The target is the alkaline proteinase inhibitor/outer membrane lipoprotein Omp19 domain-containing protein from unclassified Bosea: MKRSAISLVVLGAACLFQTPSQAQDGSIVGVWRQVRSNAGECRTCQIEIAKGDASLDVRANNGWSGSVRAEPADDLTTAAGGGRWRPGGTSPHSGKFFRLRLVSQDSRLYLLMSGTGFQVEAVFERAPPKSI

The starting binder is a nanobody: QVQLQESGGGLVQAGGSLRLSCAVSGSIYSFYYVDWYRQAPGKQRELVASLYGGDSPEYADSVKGRFTITRDNAKNTVYLQMNSLKPEDTAVYYCHALPKRNGRILDGPGYWGQGTQVTVSS

In silico complex, binder last:
Amino acid sequence: MKRSAISLVVLGAACLFQTPSQAQDGSIVGVWRQVRSNAGECRTCQIEIAKGDASLDVRANNGWSGSVRAEPADDLTTAAGGGRWRPGGTSPHSGKFFRLRLVSQDSRLYLLMSGTGFQVEAVFERAPPKSI
Amino acid sequence: QVQLQESGGGLVQAGGSLRLSCAVSGSIYSFYYVDWYRQAPGKQRELVASLYGGDSPEYADSVKGRFTITRDNAKNTVYLQMNSLKPEDTAVYYCHALPKRNGRILDGPGYWGQGTQVTVSS
Repeated sequence: MKRSAISLVVLGAACLFQTPSQAQDGSIVGVWRQVRSNAGECRTCQIEIAKGDASLDVRANNGWSGSVRAEPADDLTTAAGGGRWRPGGTSPHSGKFFRLRLVSQDSRLYLLMSGTGFQVEAVFERAPPKSI
Repeated sequence: QVQLQESGGGLVQAGGSLRLSCAVSGSIYSFYYVDWYRQAPGKQRELVASLYGGDSPEYADSVKGRFTITRDNAKNTVYLQMNSLKPEDTAVYYCHALPKRNGRILDGPGYWGQGTQVTVSS
């Protein structure tokens, strides 16, 4: 009877909560400044990525916005979704819908936008921290 | 040094089939994503099919049910099977991809092949 010391000591080992050790939080949330684009140079172009309810909201200061969700990927932080160029704007793509894909690697964000009759490929870097 | 190469284009009669291939030159690449585009004379380049990550393929409405994009990871090659071809499918077809090596994407935004001509005679 007393030798049932197998007691389950469950040995604290069972107390350890499992935590993923992956760097999945290379979150793309934040402000990103364009550094390259096949659609032409734009020294002032930025996108802001913010958490929404079930997705990430993407807003560009040059007239488009979109929504993306994280995708399964090997070691890459990726997200996919869609968006729209603002109707009534000055962009040649004004009012058009598009698919949007984002890949984050090495402090860069790679953007692919695909719509009817157009495709934009761009690379972004994080905006510098605010300073006084 | 990294190049995408399309192949498998040619002349075919309406109702026929072709299989296009897109391969990355060099060793030990895979694809993060692959798209097929086409451009007919005097028209804008249009997306035809897309294979992204490990997800289901996506197709333009004009080719849905007739074209199939697939991947052969052992050969680092992506295929576009084109069935029930129509004269309006005549175009130069381009693959567009972001290759990956050693778990890392190559410097983006992406790479284009030089194109392969597909001509569908009526």

Every structure and every verdict on binding below is computed, the verdicts resting on how favorable the modelled interface looks, and nothing has been measured; residues are counted straight along each chain as shown.

The first mutant carries two replacements, Y52D in CDR2 and G110F in CDR3. In the template, which is the best design so far and here simply the starting one, binder Y52 hydrogen-bonds to target E71 and packs against E71 and R101, while G110 only grazes target E121. Predicted affinity class for Y52D with G110F: improved. Both replacements stay in the template. D52 now sits close to E71, acid beside acid, which looks unhelpful by itself. F110, in contrast, lies against target Y110, L111, L112 and E121, and binder Y33 picks up a hydrogen bond to E71 and packing on R101. A plausible reason for the gain is the new aromatic surface on a largely nonpolar patch, but the two changes arrive together and can't be separated.

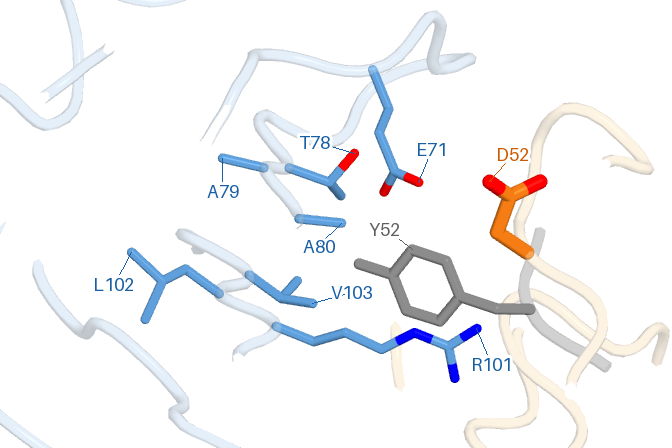
Close-up of Y52D, with the old side chain in gray, the new one in orange and target residues, including E71 and R101, in blue. Here and below, any dashes link polar atoms that lie close in one sampled model; the description keeps to bonds found in a majority of the models.

The next mutant has one replacement, S50E, at the start of CDR2. S50 is a small polar residue that hydrogen-bonds to target R99 and R101. Our calculations indicate that S50E disfavors complex formation with the target, so the template keeps its serine. An acid facing two arginines sounds attractive on paper, yet the model finds no placement for E50 that can be trusted, so there are no new contacts to read. Perhaps the larger side chain does not fit where serine did.

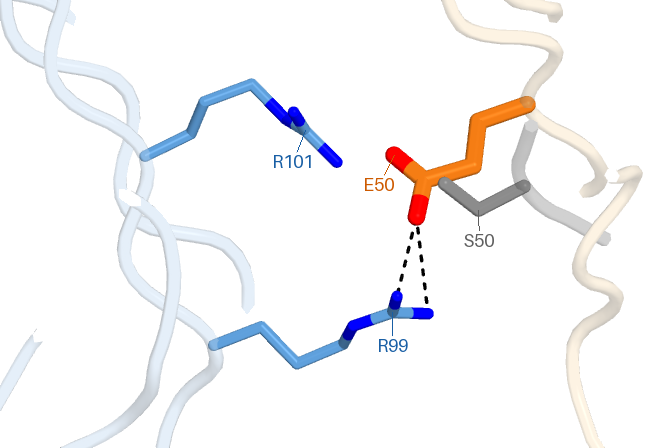
Close-up of S50E near target R99 and R101.

Now Y33D in CDR1 is paired with L51D in CDR2. Y33 hydrogen-bonds to target E71 and packs on R101 and V103; L51 makes only slight contact with R101. Re: Y33D and L51D on this binder, the prediction is that it binds the target far more loosely. The template is unchanged. Neither aspartate is placed reliably in the model. One likely problem is that D33 swaps an aromatic ring for a negative charge in a spot that borders both the acidic E71 and the greasy V103, though L51D may share the blame.

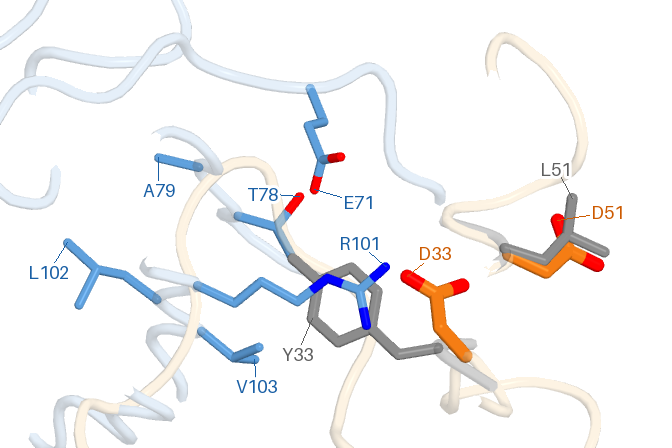
Close-up of Y33D and L51D, the mutant laid onto the earlier design's pose, near target E71, R101 and V103.

Position 33 comes up again, this time as Y33L together with D52H. The tyrosine has the contacts just described, and D52 is the acid sitting near target E71. The variant with Y33L and D52H is annotated as affinity-preserving, again by prediction, and the template stays as it was. L33 keeps only the packing on V103, while H52 both hydrogen-bonds to and packs on E71. The backbone of binder G103 gains a hydrogen bond to target Q105, and Y32 loses one to T78. The likeliest reading is a trade, with the contacts lost at 33 roughly repaid elsewhere.

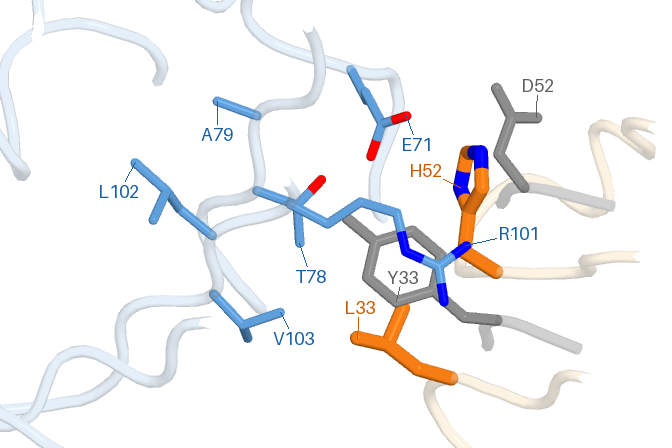
Close-up of Y33L and D52H near target E71, R101 and V103.

Y33L returns in the next mutant, now with G53P in CDR2 and with D52 left in place. G53 has no lasting contact with the target. As a result of Y33L and G53P, predicted affinity increases, and both replacements join the template. L33 again packs on V103, and P53 lightly touches E71, P72, A73 and T78. The more striking change is at a residue nobody replaced: D52 now forms salt bridges with target R99 and R101, and E58 packs on R99. Some packing by Y32, P109 and F110 is lost. Pairing an acid with two arginines is a sensible source of the gain, but which replacement brings it about is not resolved.

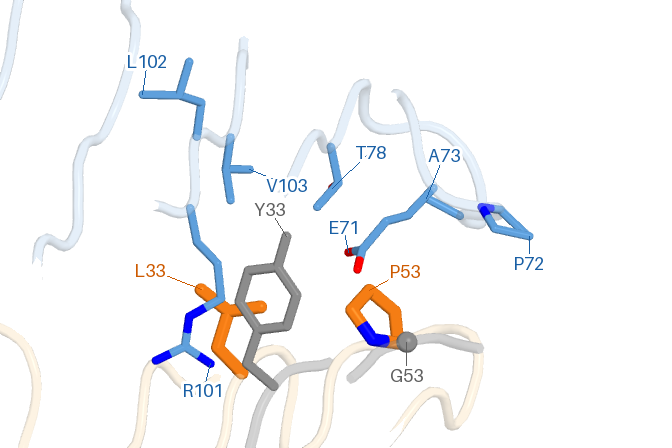
Close-up of Y33L and G53P near target E71, P72, T78 and V103.

The following mutant changes two more CDR2 residues, S56N and E58D. S56 has no steady contact with the target, and E58 packs on R99. Introducing S56N and E58D is expected to lower binding to the target, so neither is kept. N56 is as idle as the serine was. D58 does gain a salt bridge with R99, but D52 loses its salt bridges with both R99 and R101, along with its packing on E71. The probable lesson is that one new charge pair does not pay for two lost ones.

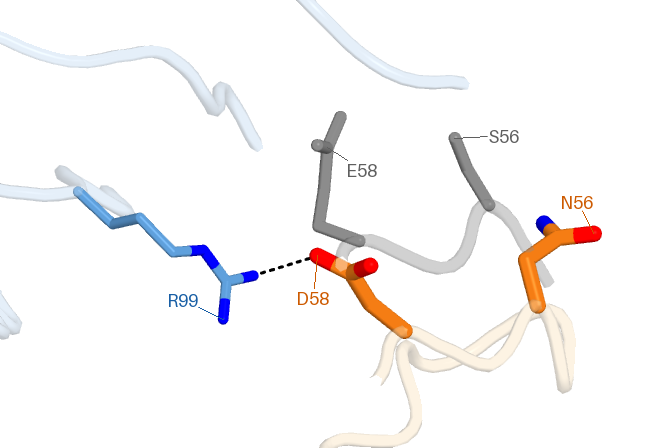
Close-up of S56N and E58D near target R99.

D35A, at the end of CDR1, is combined with P53T. D35 makes a salt bridge with target R101, and P53 has the light contacts with E71, P72, A73 and T78. Predicted affinity class for D35A with P53T: severely compromised. The template stands. A35 reaches nothing, though T53 packs on T78 and a couple of CDR3 contacts appear. Y32 loses its hydrogen bond to T78, and D52 loses its salt bridge with R99. Removing one of the acids that pair with the target's arginines is a likely cause, with P53T as a possible contributor.

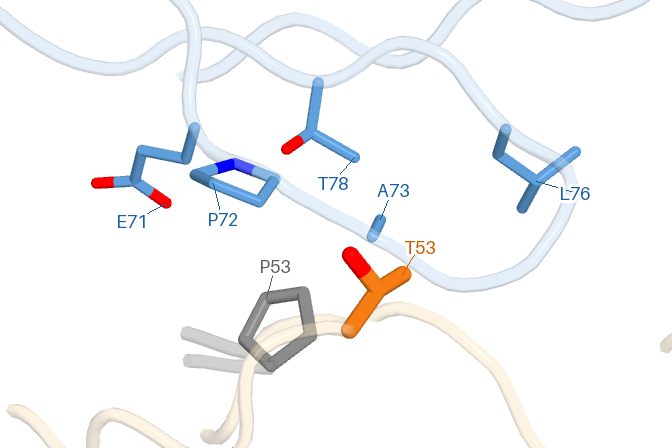
Close-up of P53T near target E71, P72, L76 and T78.

Two CDR1 residues change next, Y32P and D35R. Y32 packs on target L76 and V103 and hydrogen-bonds to T78; D35 holds its salt bridge with R101. Our calculations indicate that Y32P with D35R disfavors complex formation with the target, and the template does not change. P32 keeps only the packing on L76. R35 packs on L112 but lies close to R101, positive beside positive, where there used to be an attraction. D52 also gives up its salt bridge with R99. The reversed charge at 35 probably hurts, although the slimmer contact at 32 may matter too.

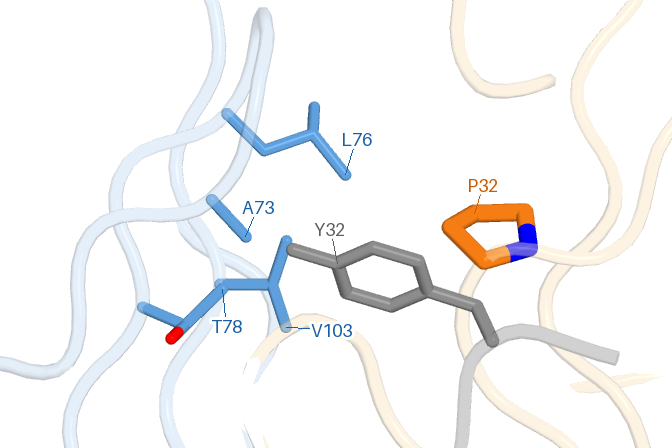
Close-up of Y32P near target L76, T78 and V103.

Another mutant tests D35Y with G54E, the latter in CDR2. D35 is the partner of R101, while G54 only brushes target P72. Re: D35Y and G54E on this binder, the forecast is that it binds the target far more loosely, and the template is retained. Y35 packs on L112, and E54 touches nothing steadily. E58 gains a salt bridge with R99, but D52 loses its own. An aromatic ring offers bulk but no negative charge, so it probably cannot replace what D35 gives R101.

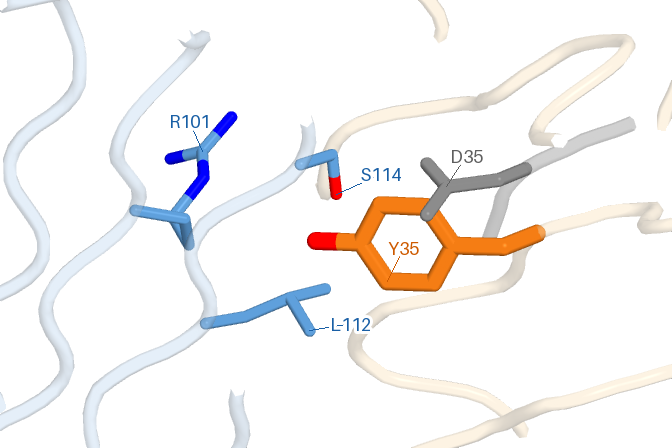
Close-up of D35Y near target R101, L112 and S114.

D52L and H96Y come next, one in CDR2 and one in CDR3. D52 forms salt bridges with target R99 and R101 and packs on E71, despite sharing that residue's charge. H96 packs on L112 and hydrogen-bonds to E121. The variant with D52L and H96Y is annotated as strongly affinity-lowering, once more a prediction, and the template is untouched. The model has no dependable position for either new side chain. Leucine carries no charge to offer the two arginines, which probably accounts for part of the loss; what H96Y adds to it is unknown.

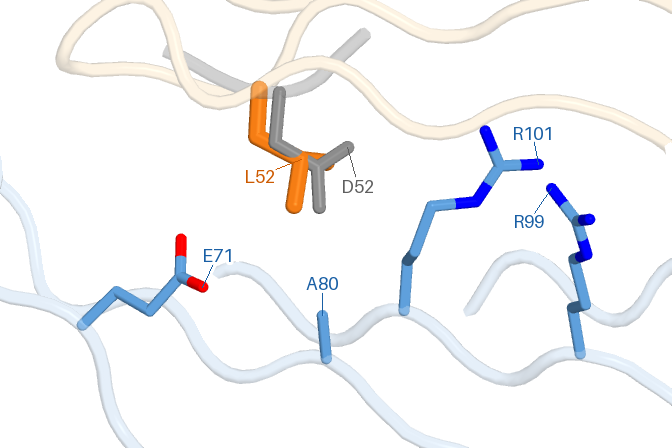
Close-up of D52L near target E71, R99 and R101.

G54E appears a second time, now alongside I105V in CDR3. G54 makes its faint contact with P72. I105 is far busier, packing on target L76, V103, Q105 and Y110, with its backbone hydrogen-bonded to Q105. As a result of G54E and I105V, predicted affinity decreases greatly, so the template carries on without them. The new side chains cannot be located with any confidence. Valine is as nonpolar as isoleucine but smaller, so it may fill this patch less well; G54E may be harmful too.

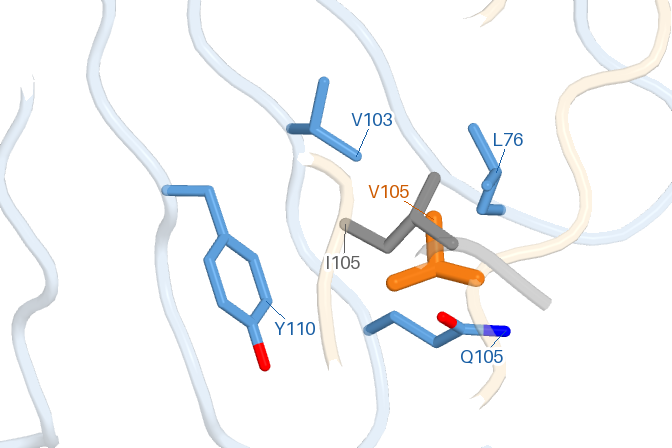
Close-up of I105V near target L76, V103, Q105 and Y110.

Y32G is then paired with E58D. Y32 has its packing on L76 and V103 and its hydrogen bond to T78, and E58 packs on R99. Introducing Y32G and E58D is predicted to leave binding to the target intact, and the template remains the same. G32 touches nothing, and D52 loses its salt bridge with R99. In return D58 forms one with R99, S50 packs on R101, and P53 packs on L76 and T78. These gains plausibly cover the missing tyrosine. The result also suggests that E58D is not always damaging.

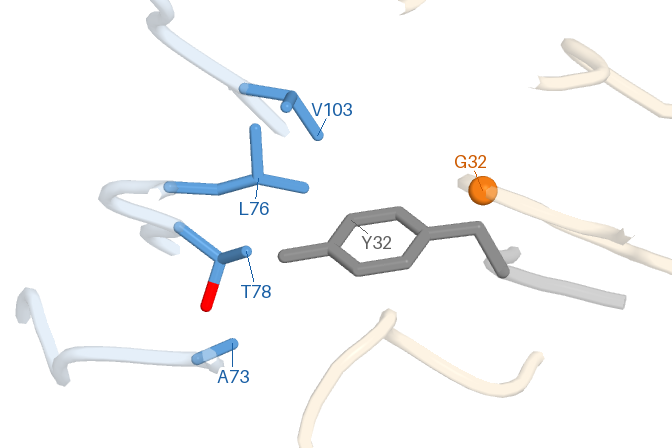
Close-up of Y32G near target L76, T78 and V103.

G54N is a single replacement, so its effect can be read directly. The glycine does little more than brush P72. Predicted affinity class for G54N: compromised, and the glycine stays. The N54 side chain does gain a hydrogen bond to the backbone of P72, yet D52 loses both its arginine salt bridges and its packing on E71. A new polar contact at the rim probably counts for less than the charge pairs that disappear beside it.

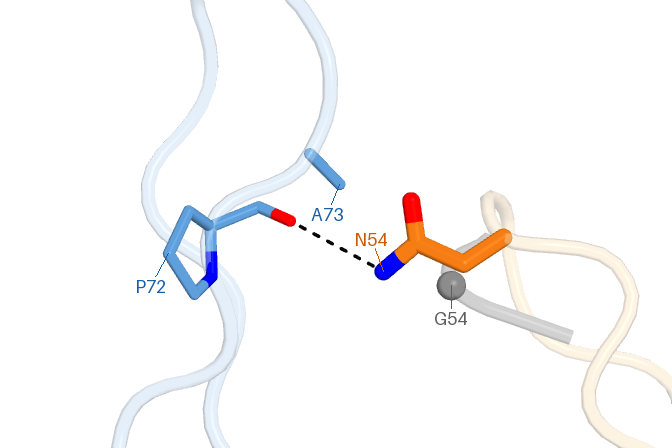
Close-up of G54N near target P72 and A73.

R104L, in CDR3, also stands alone. R104 packs on target Q105 and forms a salt bridge with D106. Our calculations indicate that R104L strongly disfavors complex formation with the target, so the arginine stays in the template. L104 has no steady contact at all. P109 gains packing on V123, but I105 stops packing on V103 and D107 loses a salt bridge with target R108. The simplest explanation is charge: leucine cannot pair with D106.

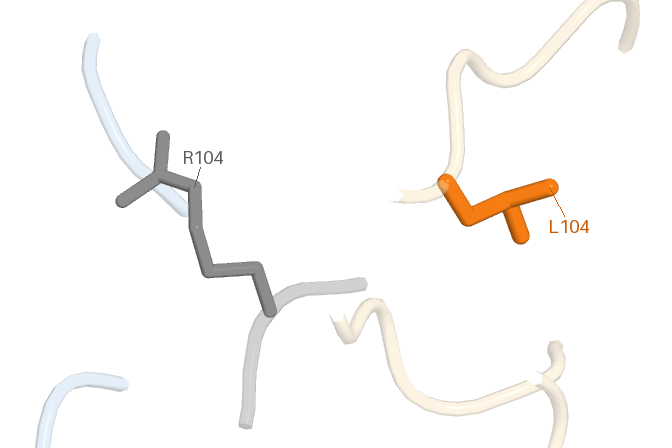
Close-up of R104L, the old binder laid onto the new pose, with no target residue close enough to be drawn.

A few residues earlier in CDR3, K100L is tried by itself. K100 forms a salt bridge with target D74. Re: K100L on this binder, the prediction is that it binds the target far more tightly, and L100 enters the template. The salt bridge is gone, and L100 packs on target L76 instead. The G103 backbone now hydrogen-bonds to Q105, and P109 packs on Y110 and V123, while I105 and D107 each lose contacts. Nonpolar against nonpolar suits L76 well, which is a reasonable cause, though the contacts alone do not explain so large a gain.

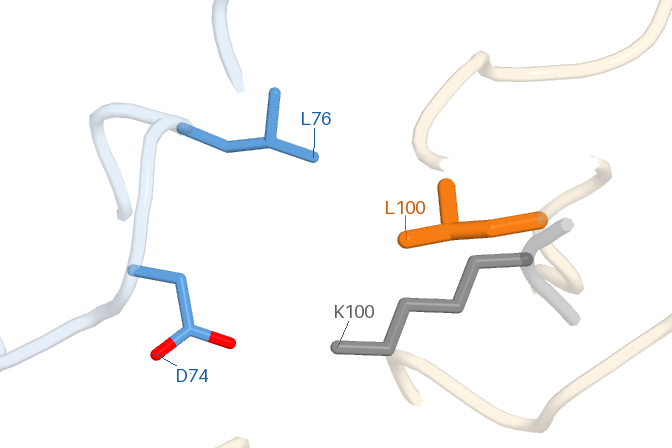
Close-up of K100L near target D74 and L76.

D35E is the gentlest change yet at position 35, keeping the negative charge and lengthening the side chain. D35 still has its salt bridge with R101. The variant D35E is annotated as strongly affinity-lowering, as a prediction, and the template keeps aspartate. Oddly, E35 retains the salt bridge, packs on R101 and L112, and hydrogen-bonds to S114. Y32 loses its hydrogen bond to T78, and framework residues Y37 and Q44 lose packing on Q119 and G117. The contacts do not really explain the size of the drop; perhaps the longer side chain fits poorly here.

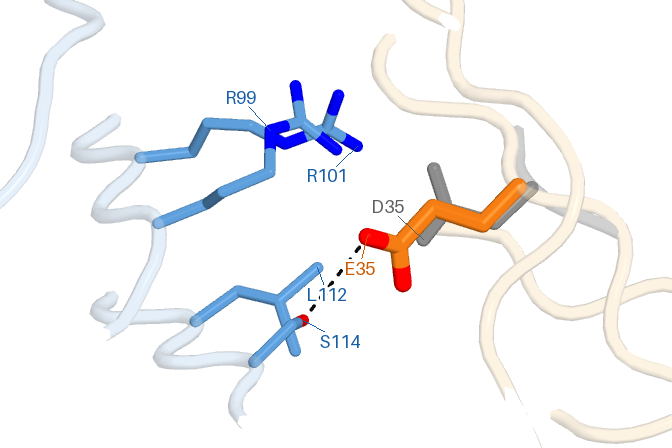
Close-up of D35E near target R99, R101, L112 and S114.

F110E turns to the phenylalanine in CDR3, which packs on target L112 and E121. As a result of F110E, predicted affinity decreases sharply, and F110 is kept. No trustworthy arrangement emerges for E110. The likely trouble is that glutamate brings a negative charge toward E121 and gives up the nonpolar ring that rested on L112.

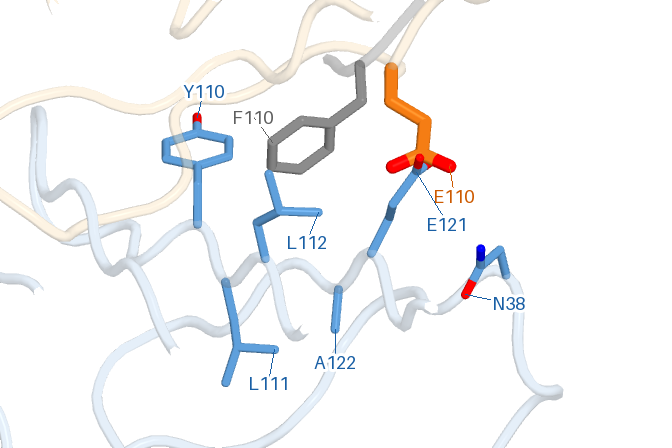
Close-up of F110E, the mutant laid onto the earlier design's pose, near target L112 and E121.

Y32G and I105V, each seen before with other partners, are now combined. The Y32 side chain hydrogen-bonds to the backbone of L76 and to T78, and packs on L76 and V103. I105 packs on L76, Q105 and Y110, with its backbone hydrogen-bonded to Q105. Introducing Y32G and I105V is predicted to lower binding to the target by a wide margin, so the template holds. Neither residue settles into a position worth interpreting. Both replacements shrink nonpolar contact around L76, which may be the common cause.

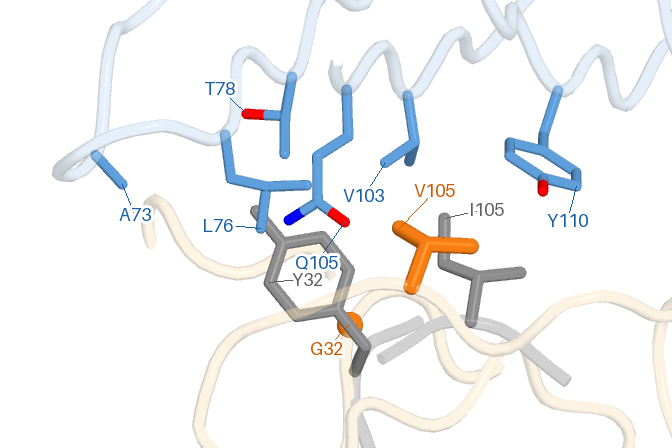
Close-up of Y32G and I105V near target L76, T78, V103 and Y110.

The best design overall is therefore the template that gained K100L, which differs from the starting nanobody by Y33L, Y52D, G53P, K100L and G110F and is predicted to bind far better than it: QVQLQESGGGLVQAGGSLRLSCAVSGSIYSFYLVDWYRQAPGKQRELVASLDPGDSPEYADSVKGRFTITRDNAKNTVYLQMNSLKPEDTAVYYCHALPLRNGRILDGPFYWGQGTQVTVSS

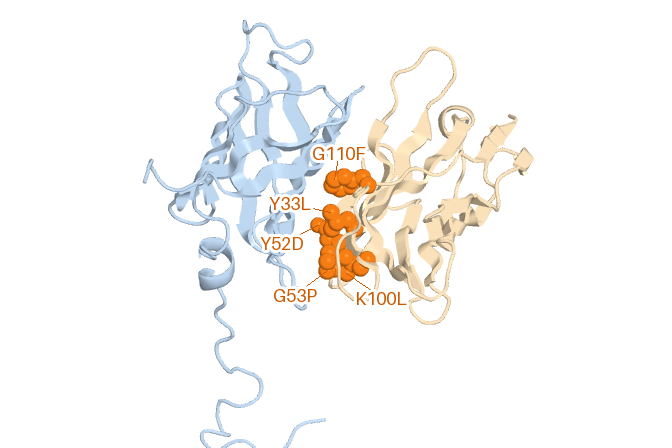
The whole final complex, target in pale blue and binder in pale orange, with the side chains that differ from the start shown as orange spheres.

What does this target want from a binder? The predictions favor acids facing its arginines. D35 pairs with R101, and all four replacements tried there, alanine, arginine, tyrosine and glutamate, are predicted to do worse. Only glutamate was tested alone, and its failure suggests that size matters as well as charge. D52 pairs with R99 and R101 in the best design. Histidine there was tolerated alongside Y33L before those salt bridges formed, whereas leucine came with a large predicted loss, shared with H96Y. Charge is not welcome everywhere nearby, however: S50 is better left small and polar than made glutamate.

The second want is nonpolar surface. L100 against L76 is the clearest case, since K100L was tested alone. F110 should stay aromatic rather than acidic near L112 and E121. I105 is best kept as isoleucine, because valine appeared in two mutants with large predicted losses, though never alone. Position 33 accepts leucine in useful company, while aspartate there accompanied a steep loss. Y32 makes good contacts, but glycine was tolerated in one pairing and not in another, so its importance depends on context.

Finally, R104 should keep its positive charge for D106, and G54 should remain glycine: asparagine alone weakened predicted binding, and glutamate appeared only in mutants that fared far worse. P53 belongs to the best design, but its own contribution was never isolated, and neither was that of H96. The broader caution is to judge a new contact by what it costs its neighbors, since several replacements here gained a contact of their own while D52 lost its hold on the arginines.